# Reading the interface of a minibinder against OsmC

The starting design is a 94-residue minibinder that rests two helices and the loop after them against an archaeal osmotically inducible protein, OsmC. All structures and binding effects here are model predictions, not experimental findings.

Target sequence: MDGEVCWTADTGYIGETSGGKKFEIYSATSPSPMEMVLHAHAACSLIDVKDGLKHRIDNVDHITIKIESERATESPKVFTSITMKYIVKGTVPEKLVERLIESSHKKYCSVGNMITRSGTSLKWSLEMQTD

Starting binder sequence: SFSGLSTAQMIDALLEIDERLERRAARLRGGDGKNPLSPEDQAEIDELQRRIDKQWDRVLDQDFAEDGRHDYKLSDEELEDVYREIEDLFNFLQ

Here is the predicted structure of the unmutated complex.
């Protein structure tokens, strides 16, 4: 996996994936590197959960992850804990969603495994919503 | 026979097996399901839970592998063992 991140005074920080996908970084309208890591973690897990619900996807209205984190007080101020609250609106079995969340964090979520193997703690909860 | 079930069908079976284990544990806890289990009953529930969790891991591995998301595809022998284990759990927990 390859890519580039470039800074100029005119553009600020611009990332580009090997597939040519460009994105702004660290501006008034774009996230910091630490915010990108945090959101990439939640997005990676959300992708696993959504994909594991594929056989029932017509019964899923939306999936949201509310994310919170703590950082060390001393530099380089790494994440010490991350908390994810999954909010799933739909007519899917809660037990299935729980299994998918557990399996994502245990095995399938590469971003999450990189973060937790470095010592960052992870907690999660699930809220099933109806109208 | 459970041989030849799709991953979606195996997931459905495991969801039912989860419910059956909960009902068995509730019956073992007594009338309202609030009494602590004996050490023997707790050991039985824990062993059944370990077997069920193992099959969940294998079925999800296969399900994600079929979509090309991951390379955790089960061998034919492993898949046949999964069918057998799910059938055994389903029938034991009736």

On the binder's first helix, I11 and L15 lie against target L96, while D12 and D18 form salt bridges with target R56 and R99. The second helix sets W56, L60 and F64 along a surface that includes target L96, L100 and Y108, and flanks them with aspartates facing basic side chains. In the binder's loop, R69 pairs with target D48 and D51, and H70 and Y72 lean on target Y108.

Each variant is compared with its parent, the best design so far.

## W56E and R69Y

Under W56E with R69Y, predicted binding to the target is far worse. On the second helix, W56 covers target L96 and R99, whereas glutamate forms a salt bridge with R99 and leaves L96. In the loop, tyrosine trades the arginine's salt bridges for contact with target I47 and D48. Either edit could be costly, and this variant cannot separate them. The starting design remains the parent.

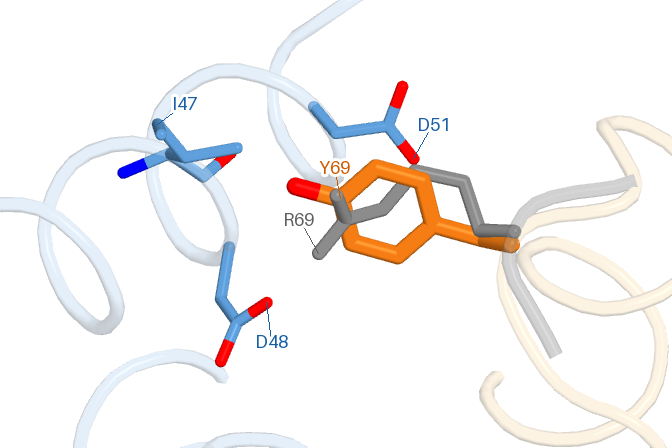
R69Y beside target I47, D48 and D51, with the old side chain in gray, the new one in orange and target residues in blue. Here and below, any dashes link polar atoms that lie close in one sampled model; a bond that most other predictions lack is treated as absent in the text.

## N35G and R69L

With N35G and R69L in place, predicted affinity improves. Binder position 35 lies in a loop and has no lasting target contact before or after. At position 69, leucine gives up the salt bridges to target D48 and D51 and settles against I47 and D51, while binder H70 gains a hydrogen bond to D48. Nonpolar contact with I47 is a plausible benefit, though the glycine may also contribute. Both edits carry forward.

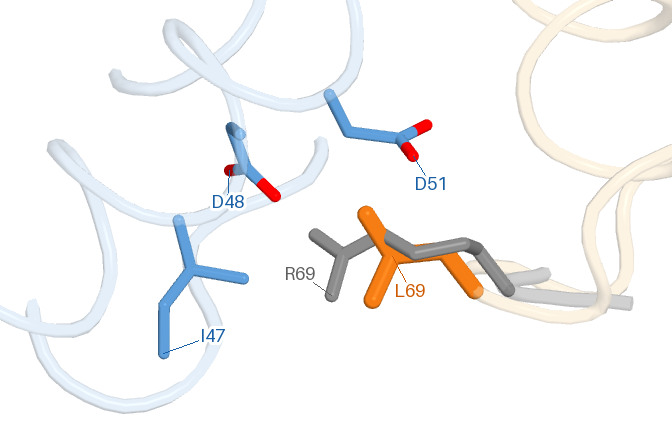
R69L with target I47, D48 and D51.

## A8N and D67K

The short version for A8N with D67K: much weaker binding is expected. On the first helix, asparagine keeps the alanine's contact with target H55 and adds a hydrogen bond to R56. On the second, lysine removes the salt bridge to target K54 and puts a positive charge beside it. Binder L69 also loses target I47. Charge repulsion may contribute, but neither edit is isolated, and neither is kept.

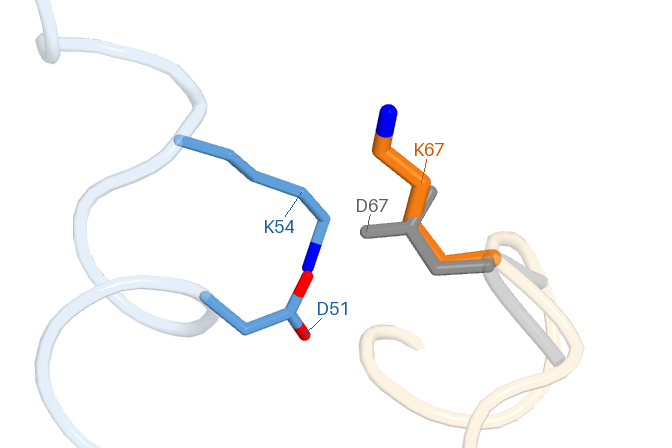
D67K with target D51 and K54.

## W56E

Under W56E alone, modelled binding is worse. Glutamate again pairs with target R99 but cannot replace the broad ring lying across L96 and R99. The first helix suffers too: L15 loses target K95 and L96, and D18 loses its bridge to R99. Nonpolar coverage seems to be worth more here than another charge pair, and W56 stays.

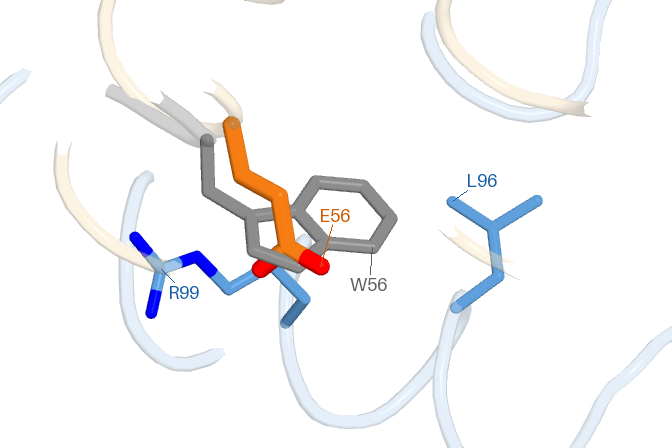
W56E with target L96 and R99.

## D67M

With D67M, computed affinity worsens. Methionine still touches target D51 and K54 and removes the like-charge pairing with D51, but it forfeits the salt bridge to K54. Nearby, binder L69 leaves target I47, and binder H70 loses its hydrogen bond to D48. A long nonpolar side chain may fit this charged spot poorly and unsettle the loop. The parent is unchanged.

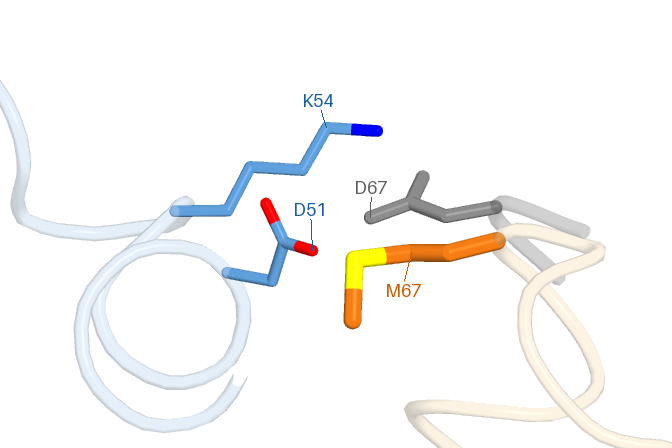
D67M with target D51 and K54.

## H70F

In short, H70F is predicted to weaken binding. The loop histidine touches target Y108 and hydrogen-bonds to D48. Phenylalanine rests against target K107 and Y108 but has no polar group to offer D48, and binder L69 and Y72 lose I47 and K107 respectively. A ring alone appears insufficient, so H70 stays.

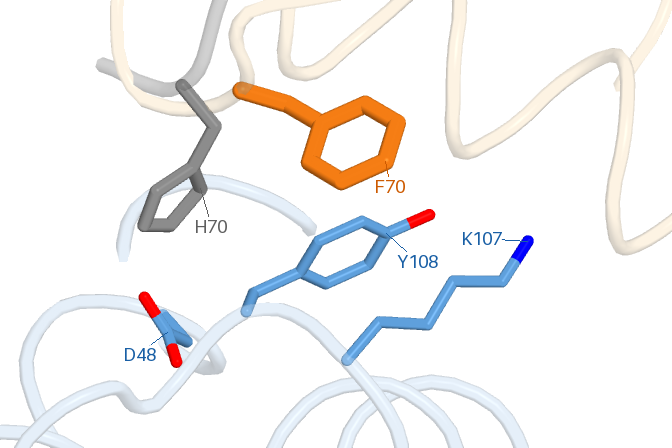
H70F with target D48, K107 and Y108.

## Y72D

Under Y72D, binding is predicted to be worse. The loop tyrosine lies against target K107 and Y108, which the much shorter aspartate only grazes. An acid near a lysine might look attractive, but no salt bridge appears, and the lost contact surface probably explains the result. The edit is dropped.

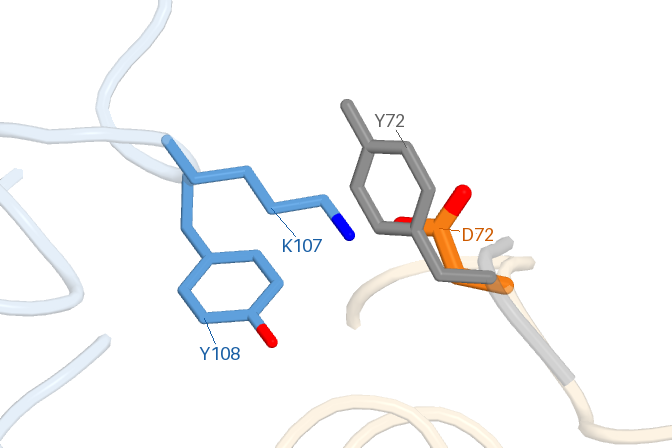
Y72D with target K107 and Y108.

## L69A

With L69A, modelled affinity falls. Leucine reaches from the loop to target I47 and D51, while alanine holds no consistent contact, and the hydrogen bond from binder H70 to target D48 disappears. This suggests that leucine does useful work of its own, beyond simply replacing arginine. L69 stays.

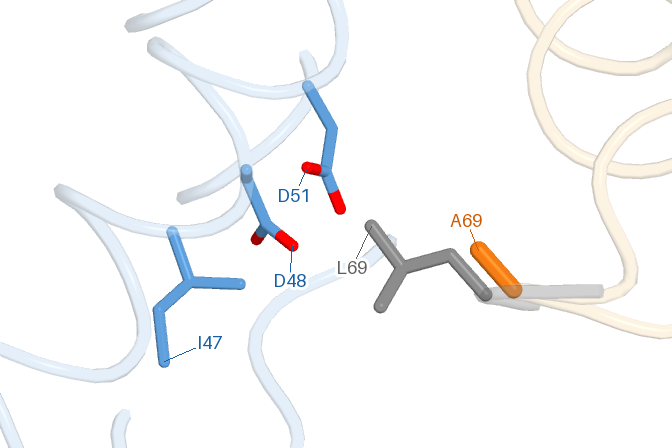
L69A with target I47, D48 and D51.

## L60F

The short version for L60F: better binding is expected. On the second helix, leucine touches target L100 and Y108. Phenylalanine retains these and extends to L96, R99 and S103, while binder D57 gains a salt bridge to target K107. The larger ring seems to fill room that leucine leaves open on this partly nonpolar surface. F60 joins the parent.

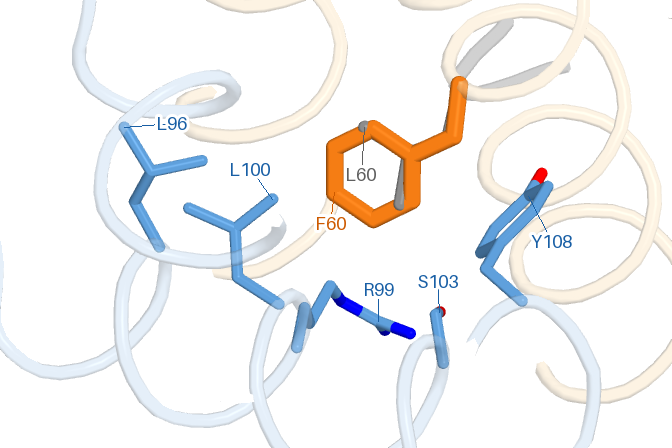
L60F with target L96, R99, L100, S103 and Y108.

## L15F

Under L15F, computed binding is far worse. On the first helix, leucine fits against target P93, K95 and L96. Phenylalanine loses K95, and binder I11 comes away from L96, although binder E22 gains a salt bridge to K95. The substitution that helps at position 60 may be too bulky here, lifting its neighbor off the target. L15 is retained.

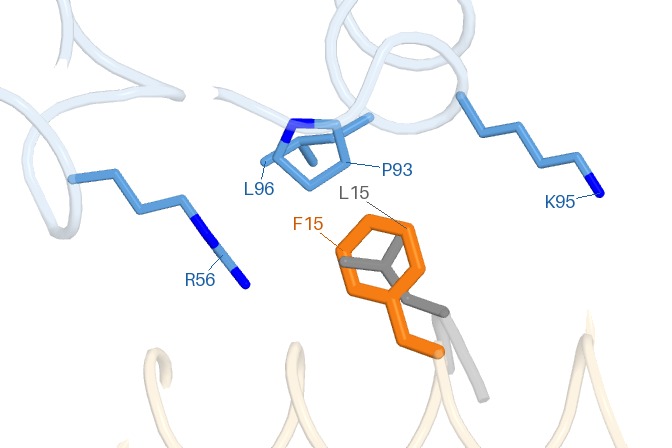
L15F with target R56, P93, K95 and L96.

## D53Q and H70R

With D53Q and H70R, predicted affinity drops sharply. On the second helix, glutamine reduces a salt bridge with target R99 to a hydrogen bond. In the loop, arginine turns the hydrogen bond with target D48 into a salt bridge and still touches Y108. Binder L69 loses target I47, and binder D57 switches from target K107 to K106. The cost could arise at either site, and both edits are discarded.

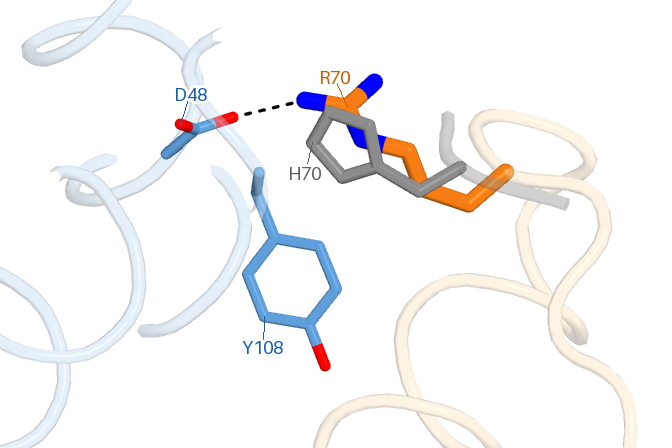
H70R with target D48 and Y108.

## D67S

In brief, D67S is predicted to strengthen binding. Aspartate on the second helix is a compromise, attracted to target K54 but close to the like charge of D51. Serine gives up the salt bridge, stays against K54 and hydrogen-bonds to D51. Since methionine also removes the charge yet fares worse, the benefit probably depends on being small and polar. S67 carries forward.

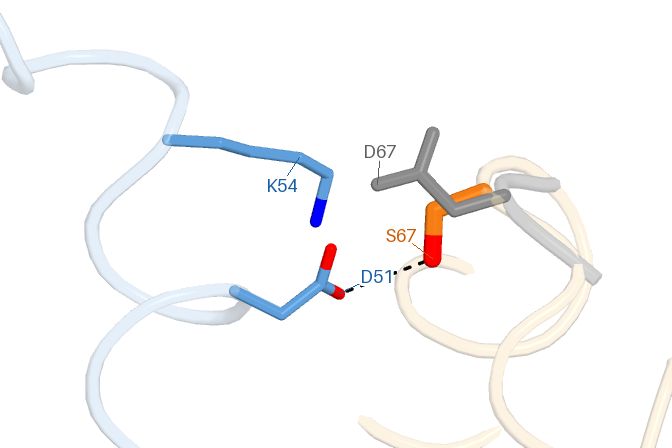
D67S with target D51 and K54.

## D63N

Under D63N, modelled binding is essentially unaffected. This second-helix aspartate has a salt bridge to target K54 and a hydrogen bond to H55. Asparagine instead hydrogen-bonds to target D51 and K54, apparently exchanging one polar arrangement for another of similar value. The parent keeps D63.

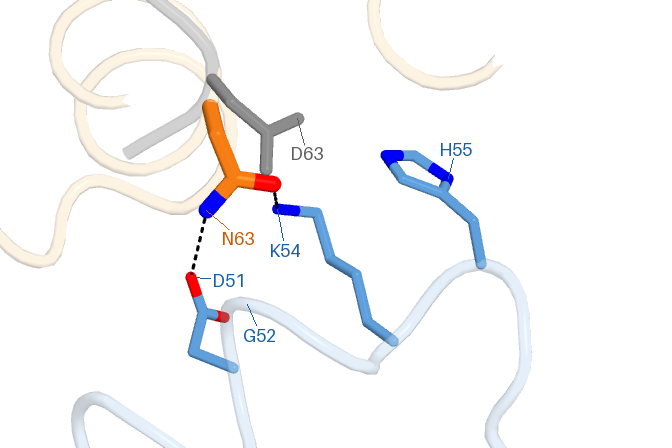
D63N with target D51, G52, K54 and H55.

## H70Y

With H70Y, predicted affinity holds about level. Tyrosine preserves the loop's hydrogen bond to target D48 and its contact with Y108, and adds a hydrogen bond to the Y108 backbone. Set beside H70F, this suggests that the position suits a ring that can also bond to D48. With no clear gain, H70 remains.

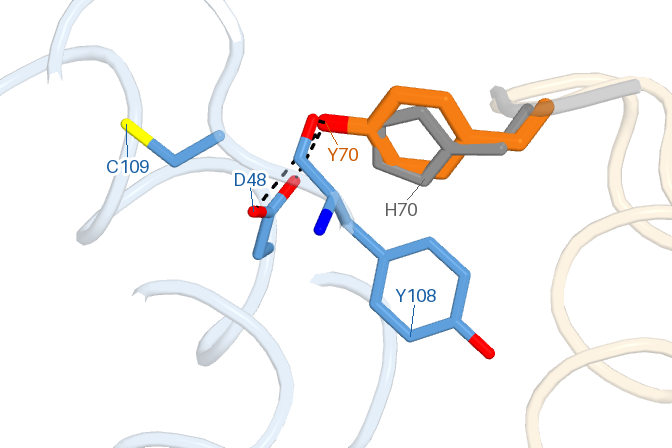
H70Y with target D48, Y108 and C109.

## D63L and F64Y

The short version for D63L with F64Y: little change in binding is expected. On the second helix, leucine loses the aspartate's salt bridge to target K54 and hydrogen bond to H55, but lies against G52 and K54, with a backbone hydrogen bond to the latter. Tyrosine keeps the phenylalanine's contacts with target D48, D51, G52 and Y108 and bonds to the D48 backbone. The edits may each be neutral or may cancel out. Neither is adopted.

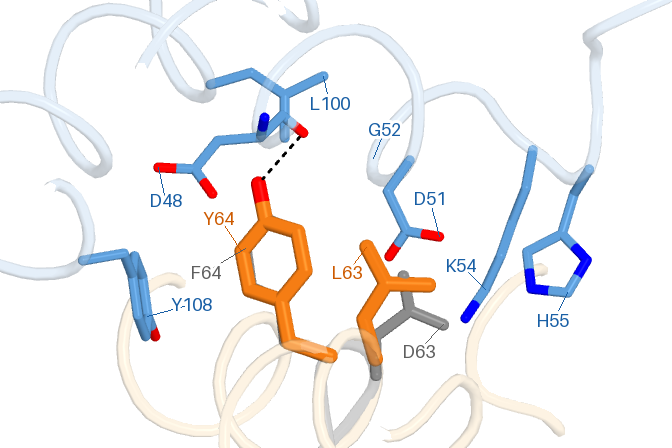
D63L and F64Y with target D48, D51, G52, K54, H55, L100 and Y108.

## F64L

Under F64L, predicted binding is worse. The second-helix phenylalanine spans target D48, D51, G52 and Y108, while leucine reaches only Y108. Binder L15 also loses target K95. An aromatic ring seems to supply the reach needed to link these stretches of the target, and F64 stays.

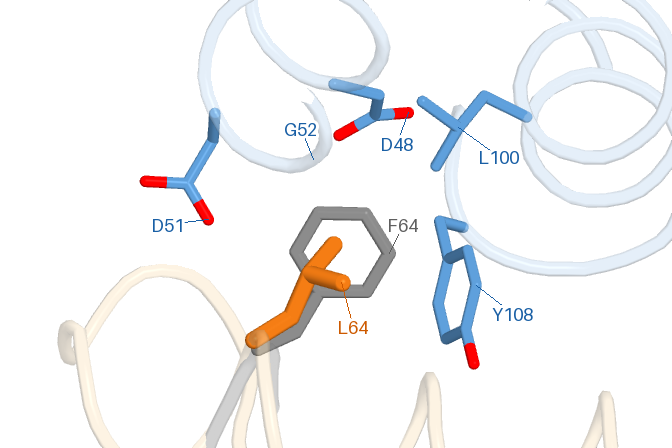
F64L with target D48, D51, G52, L100 and Y108.

## The resulting design and what OsmC asks of a binder

The best design carries N35G, L60F, D67S and R69L. It is predicted to bind far better than the start, and its interface is modelled with confidence.

Final binder sequence: SFSGLSTAQMIDALLEIDERLERRAARLRGGDGKGPLSPEDQAEIDELQRRIDKQWDRVFDQDFAESGLHDYKLSDEELEDVYREIEDLFNFLQ

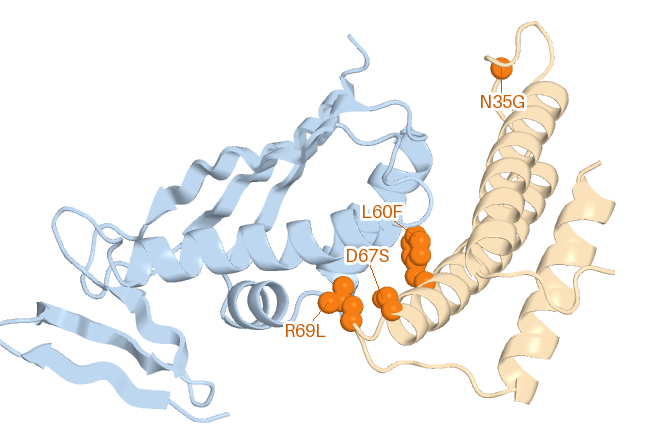
The whole final complex, with the target in pale blue, the binder in pale orange and side chains that differ from the start as orange spheres.

The predictions favor an aromatic core on the binder's second helix: W56 over target L96 and R99, F60 across L96, L100 and Y108, and a ring at position 64 between G52 and Y108. On the first helix, they prefer leucine to phenylalanine at position 15.

Near target D48 and D51, they favor a small, neutral hydrogen-bonding residue at binder position 67, leucine at 69 to reach target I47, and histidine or tyrosine at 70. Tyrosine at 72 covers target K107 and Y108. Binder position 63 is more forgiving.

The changes to avoid, by these predictions, are replacing the rings at 56 or 72 with acids, shrinking 64 or 69, placing a long side chain at 67, and removing the polar group at 70. Salt bridges surround this interface, but adding one does not appear to make up for lost fit.